Engineer: The target is a YopX protein domain-containing protein, with this sequence: MKIYINNIQRDVDEGYVIDFVSSYGVGVATYIGEKPAPNKECFVEVDIEGVLRWGEDIEKCSAKLYKIEKLGNLIWIYGTLESLDEDGYAILRIGESIVSLETSGQNFPIGSNIKVKSSNVKLYDVGY

The starting minibinder is: MWVKVDEVHFLVKGFKGQRVVFFDVSEPEKGRYLIRIRMEKGDDVREISVEKVALNAEDAVAYGFYVVRKALA

Co-folded model of the target and the binder:
Amino acid sequence: MKIYINNIQRDVDEGYVIDFVSSYGVGVATYIGEKPAPNKECFVEVDIEGVLRWGEDIEKCSAKLYKIEKLGNLIWIYGTLESLDEDGYAILRIGESIVSLETSGQNFPIGSNIKVKSSNVKLYDVGY
Amino acid sequence: MWVKVDEVHFLVKGFKGQRVVFFDVSEPEKGRYLIRIRMEKGDDVREISVEKVALNAEDAVAYGFYVVRKALA
């Protein structure tokens, strides 16, 4: 996912809590690695830490949306359920980007429009 | 025929200290990806190979990150 880093909120043990802008909206996450340059475009892999529960952390959405919303330190990611493995590993499609999910519970059908909430998002700077 | 899809590496500070992670992703059969992972911390080297049925190379690389996270947890 291509992002702009607006602001570094604070240093943490594993990296830097940042505010970012993407084509899908604004978010907050922990950037893993060396201190990023603010107001610079970069490409990241988005990872949500922890097991997400179907019907609680993952909700069905009535509309097909590709969106990121920030609510304080919580974000909602809107997309389409692209794939789901037997062990609960899932892929959320958000436009031209994807987000990996680790999930638990009774899933929705593949192809469902869903929204995912988390306060434990990690960003990894990746080469292409 | 084996096709190299991508090689990705990054510095991971949060995975029990600083590590360099290399991915080598190939598609030995259509829709089946071989993901070779090399994790380095100084002289300490760990290698993992996994196969993944995926829609594309992007999904396979994302699975590679998941494998690294689980291995270092």

Analyst: All structures here, and all judgments of whether a mutation helps, harms or preserves binding, are computed rather than measured.

Engineer: What does K70R do, in the binder's helix?

Analyst: The predicted effect is neutral. Lysine forms a salt bridge with target E102, and arginine forms the same bridge, so either positive side chain appears to serve. The starting sequence remains the working design.

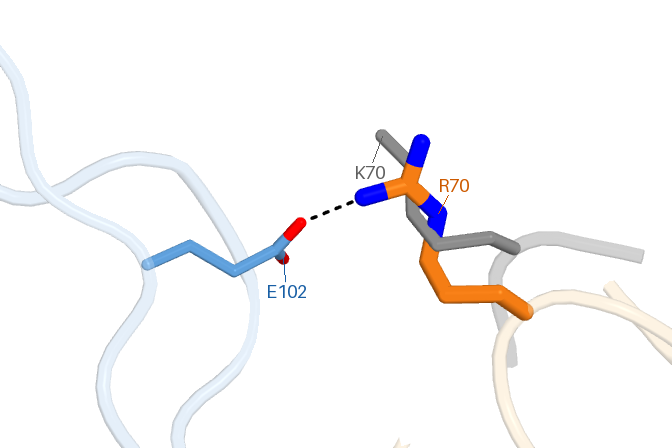
K70R beside target E102, with the old side chain in gray, the new one in orange and the target in blue. Only one of the repeated predictions is pictured each time, with dashes for its possible hydrogen bonds; the text follows the consensus of the predictions, so the two can differ.

Engineer: What about V12F+Y66L, in the first strand and the helix?

Analyst: This variant scores below the working design and is dropped. V12 rests against target Y124, whereas F12 finds no lasting partner. L66 keeps the tyrosine's contact with target Y89 but trades E102 for I91 and S100. The binder shifts, and its K52 loses a salt bridge to target D85. Either mutation could be responsible.

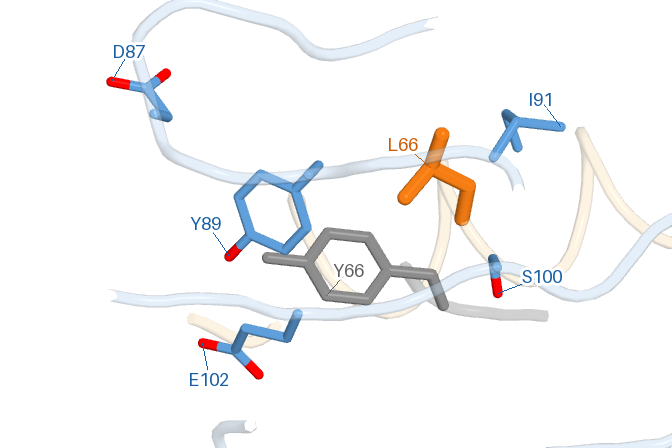
Y66L with target D87, Y89, I91, S100 and E102.

Engineer: And E58L+Y66V, both in the helix?

Analyst: The predicted effect is negative, so neither is kept. E58 pairs with target R93 and lies against I98. Uncharged leucine cannot form that salt bridge, and in a shifted pose it meets target F43 and Y128. The small V66 only grazes target I91 and S100, in place of Y89 and E102. Both losses plausibly contribute.

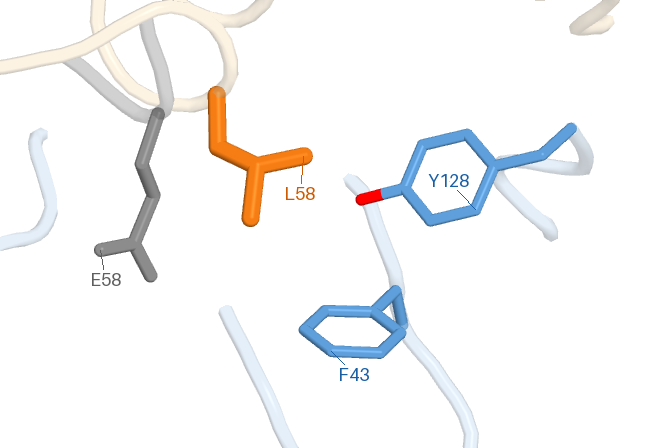
E58L with target F43 and Y128, the old binder overlaid on the new pose.

Engineer: How does F15M fare, in the second strand?

Analyst: It scores about level with the working design, which stays as it is. Methionine lies against target Y124 as phenylalanine does, suggesting that this contact does not require a ring.

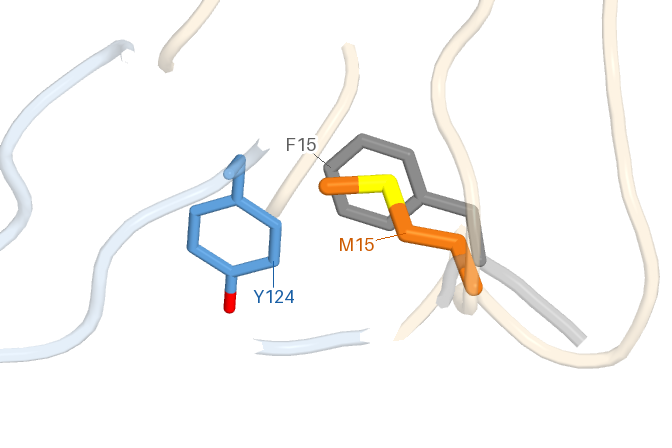
F15M beside target Y124, with the old binder superimposed on the new pose.

Engineer: What happens with K52D, in the fourth strand?

Analyst: The predicted effect is strongly negative, and K52 stays. The lysine forms a salt bridge with target D85 and touches Y89. With aspartate, the binder cannot be placed reliably, so its new contacts are unknown. A likely cause is that reversing the charge turns attraction to D85 into repulsion.

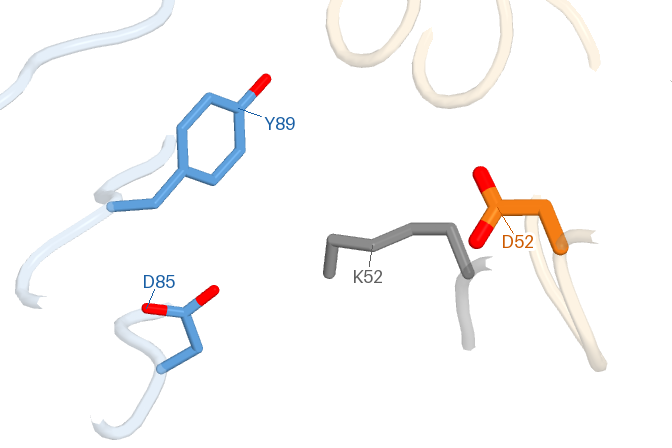
K52D with target D85 and Y89.

Engineer: What about V12S+Y63F, in the first strand and the helix?

Analyst: Together they make little predicted difference and are not adopted. S12 gives up the valine's contact with target Y124 and only brushes I32. F63 preserves both the packing and the backbone hydrogen bond with target Y89, so the hydroxyl of Y63 looks dispensable. New contacts, including a salt bridge from binder R69 to target E45, may offset what is lost.

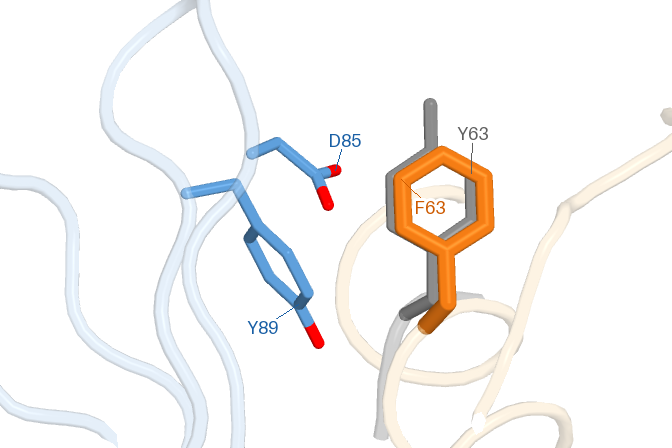
Y63F near target D85 and Y89.

Engineer: And V12Y by itself?

Analyst: It scores above the working design and takes its place. Both valine and tyrosine sit against target Y124, so the partner alone does not explain the gain. A larger ring may cover that surface better. However, F12 made no stable contact when paired with Y66L, so a ring may not be sufficient.

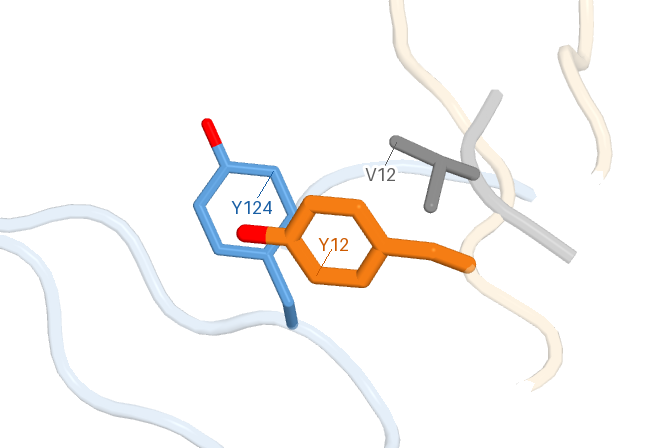
V12Y beside target Y124, the old binder overlaid on the new pose.

Engineer: What does D59H do, in the helix?

Analyst: The predicted effect is positive, and H59 joins Y12 in the working design. Aspartate forms a salt bridge with target R93 but also sits near the negative E82. Histidine gives up the bridge, keeps the contact with target I91, lies against E82 and hydrogen bonds to E82 and S83. Replacing repulsion with hydrogen bonds probably outweighs the lost bridge, even though binder E58 now comes close to E82.

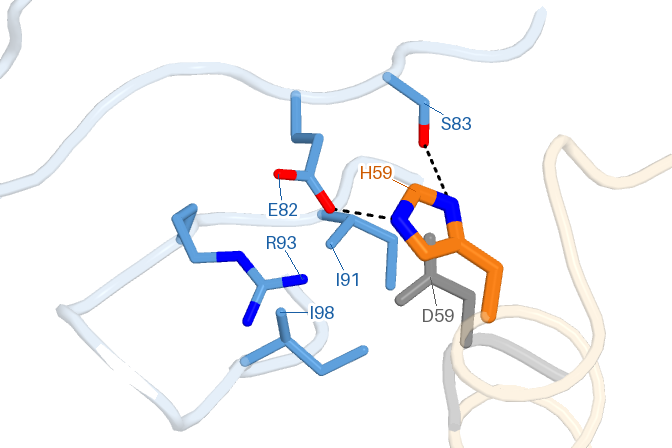
D59H among target E82, S83, I91, R93 and I98.

Engineer: How about F10Y, in the first strand?

Analyst: The outcome is essentially unchanged, and F10 stays. Phenylalanine rests on target V126, while the more polar tyrosine has no consistent partner. The binder moves, separating its Y12 from target Y124, but its K16 gains a salt bridge to target D47 and a contact with Y124. These changes may roughly cancel.

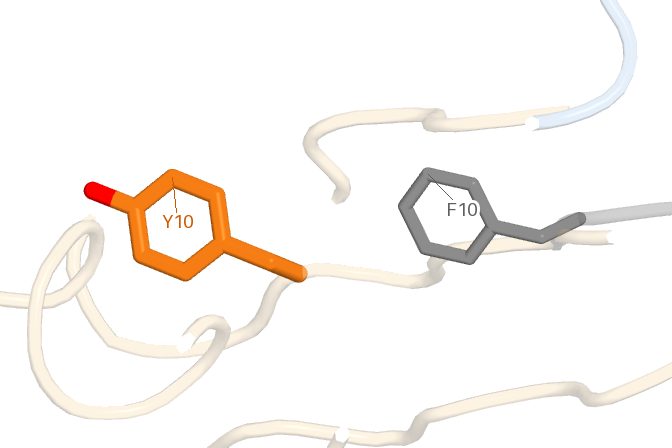
F10Y, with the old binder superimposed on the new pose and no target residue near enough to draw.

Engineer: What comes of R19L+L55K, in the second strand and a loop?

Analyst: The variant scores far above the working design, and both mutations are carried forward. Position 19 has no persistent target contact before or after. L55 lies against target S83, while K55 only skims E82, though its charge may suit that acidic area. Elsewhere, binder H9 gains contact with target Y128, and binder L11 meets target D125 with a hydrogen bond between their backbones, as in paired strands. That pairing may explain the gain better than the mutated residues' own contacts, but neither mutation can be credited alone.

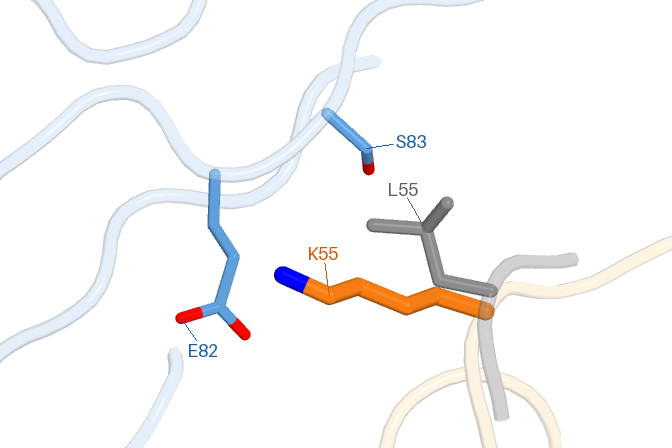
L55K near target E82 and S83.

Engineer: What about Y66F, in the helix?

Analyst: Its predicted effect is neutral, so Y66 remains. Phenylalanine loses the hydrogen bond to target E102 but still lies against Y89 and E102, and binder A62 gains a backbone hydrogen bond to target S100. The ring seems to matter more than its hydroxyl.

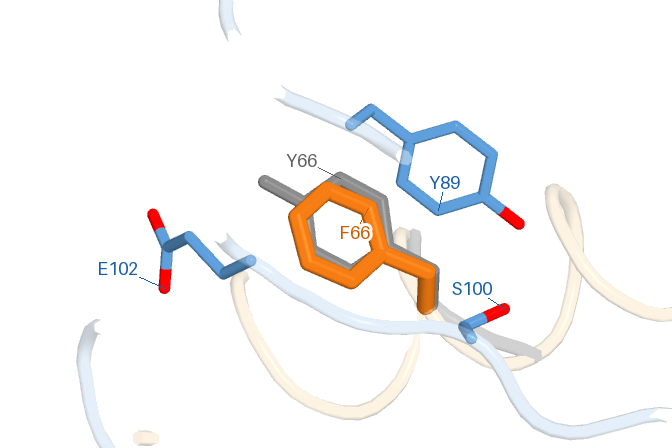
Y66F with target Y89, S100 and E102.

Engineer: And its neighbor, F65A?

Analyst: That scores below the working design and is set aside. F65 spans target E45, Y124 and V126, whereas alanine reaches only E45. Binder F10 and L11 also lose their packing against target V126 and D125, suggesting that the large ring helps seat the first strand too.

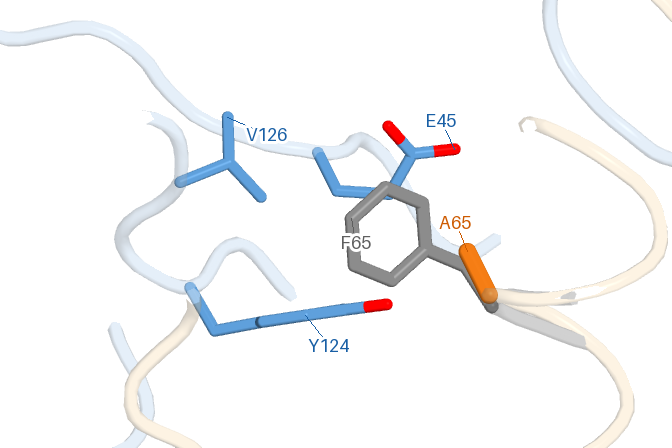
F65A with target E45, Y124 and V126.

Engineer: How does E58V fare, earlier in the helix?

Analyst: It has a large negative predicted effect, so E58 is retained. Valine still touches target I98 but loses the salt bridge to R93. The backbone hydrogen bonds from binder H9 and L11 to target G127 and D125 also disappear. The bridge appears to be worth more than relief from the nearby negative charge of target E82, which also fits the E58L+Y66V result.

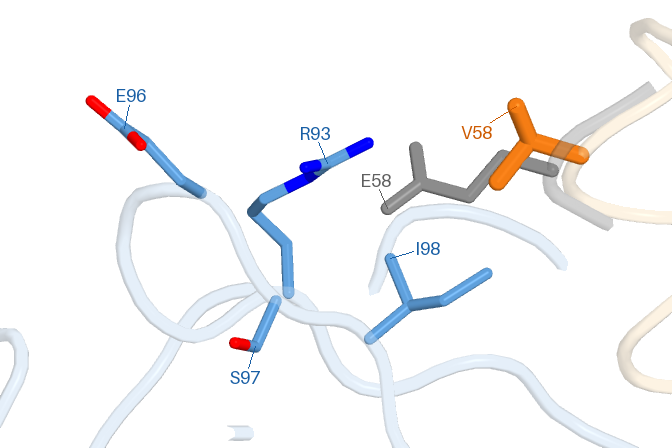
E58V beside target R93, E96, S97 and I98.

Engineer: What does Y66I do?

Analyst: It scores far below the working design and is discarded. Isoleucine keeps target Y89 and reaches D47 and S100, but loses both the packing and the hydrogen bond with E102. Binder L11 also loses its backbone pairing with target D125. Since phenylalanine is tolerated, the likely need is a flat ring, consistent with the lower-scoring variants containing L66 and V66.

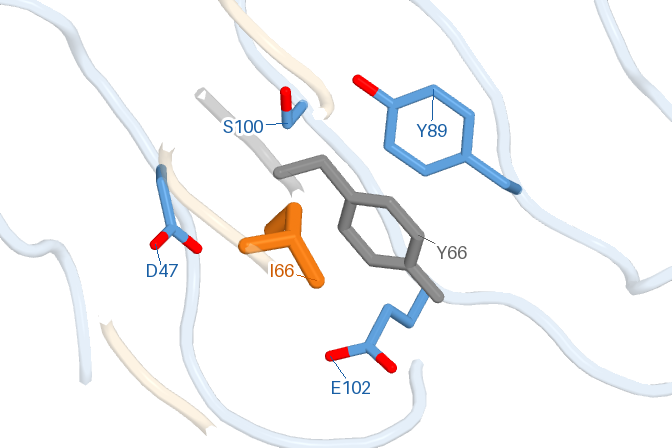
Y66I among target D47, Y89, S100 and E102.

Engineer: What if Y12V restores the starting residue?

Analyst: The predicted effect is strongly negative, and Y12 stays. In the working design, the tyrosine lies against both target I32 and Y124, while valine scarcely reaches I32. The binder shifts and loses its backbone bonds to target G127 and D125. Tyrosine may therefore anchor the strand where it can pair.

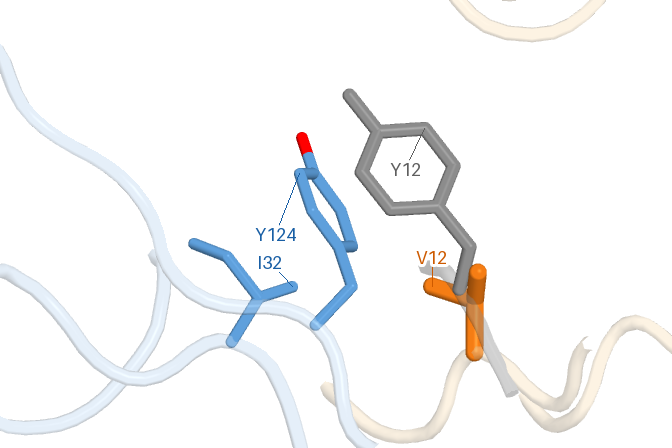
Y12V with target I32 and Y124.

Engineer: What about K52Y+H59M, in the fourth strand and the helix?

Analyst: The pair lands far below the working design, so neither is adopted. Y52 replaces the salt bridge to target D85 with a hydrogen bond. M59 still touches target E82 but loses the hydrogen bond to it and the contact with I91. Some first-strand packing goes as well. Both mutations plausibly weaken the match to this acidic patch, though their effects cannot be separated.

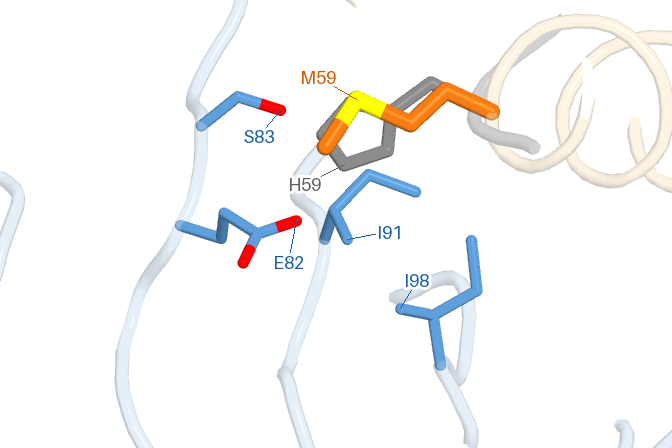
H59M with target E82, S83, I91 and I98.

Engineer: And Y12K, in the first strand?

Analyst: The predicted effect is sharply negative, leaving the working design unchanged. Lysine holds neither target I32 nor Y124 and finds no stable substitute. As the binder moves, its H9 loses target G127 and Y128, and its F10 loses V126. A flexible, charged chain seems poorly suited to the largely nonpolar surface that tyrosine covers.

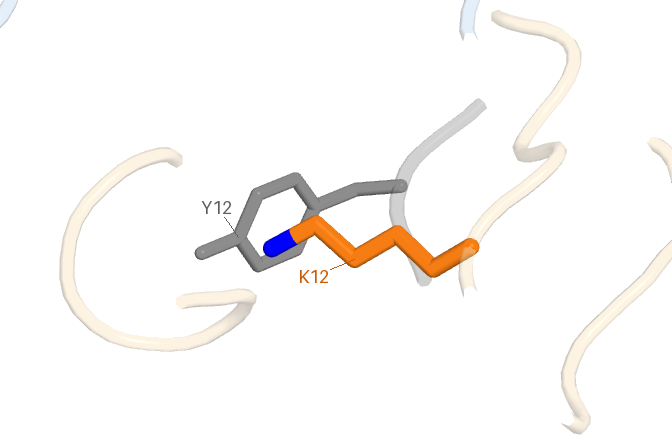
Y12K, with the old binder overlaid on the new pose and no target residue close enough to show.

Engineer: What happens with K16M+R69H, in the second strand and the helix?

Analyst: This variant scores below the working design and is not kept. K16 only brushes target Y128, and M16 has no regular partner. R69 forms a salt bridge with target D47 and a hydrogen bond with Y124. The shorter, mostly neutral histidine touches both but loses those bonds, hydrogen bonding to target E45 instead. The pose shifts and first-strand contacts are lost. The missing bridge is a plausible cause, but K16M may contribute.

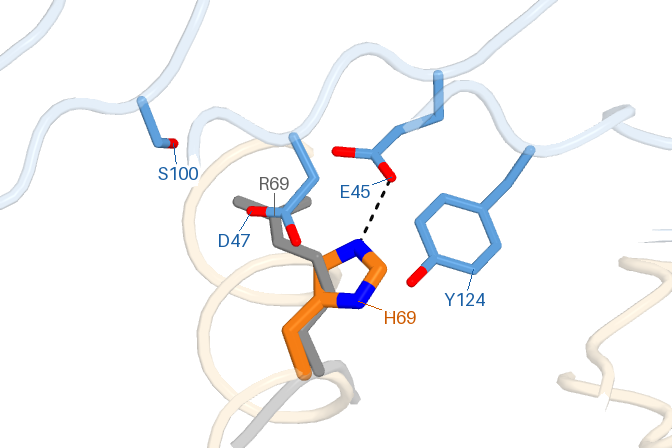
R69H among target E45, D47, S100 and Y124.

Engineer: Which design comes out best overall?

Analyst: The one carrying V12Y+R19L+L55K+D59H, which scores far above the start and has a confidently predicted interface: MWVKVDEVHFLYKGFKGQLVVFFDVSEPEKGRYLIRIRMEKGDDVREISVEKVAKNAEHAVAYGFYVVRKALA

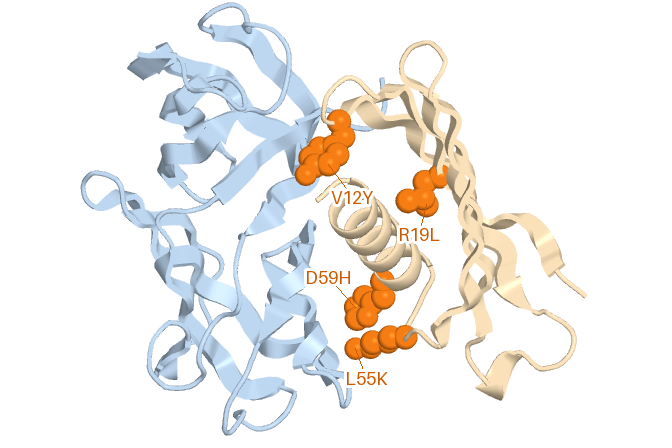
The final complex, with the target in pale blue, the binder in pale orange and side chains that differ from the start as orange spheres.

Engineer: So what does this target want from a binder?

Analyst: The predictions favor a strand paired with the target's backbone, supported by a helix of aromatic and charged residues. On the binder's strand, H9 and L11 hydrogen bond to target G127 and D125, while tyrosine at position 12 covers target I32 and Y124. L19 and K55 are favored as a pair, despite little direct contact.

On the helix, they favor a bulky residue at 65 against target Y124 and V126, and rings at 63 and 66 against target Y89, where phenylalanine appears to serve as well as tyrosine. Histidine is preferred to aspartate at 59, beside target E82. Charges are best matched across the interface: binder K52 with target D85, E58 with R93, R69 with D47, and lysine or arginine at 70 with E102.

The predictions argue against reversing the charge at 52, replacing the acid at 58 with a nonpolar residue, shrinking 65 to alanine, putting a branched aliphatic chain at 66, or using valine or lysine at 12. Several of these also disturb the modelled strand pairing, so a mutation is best judged by its effect on the whole interface.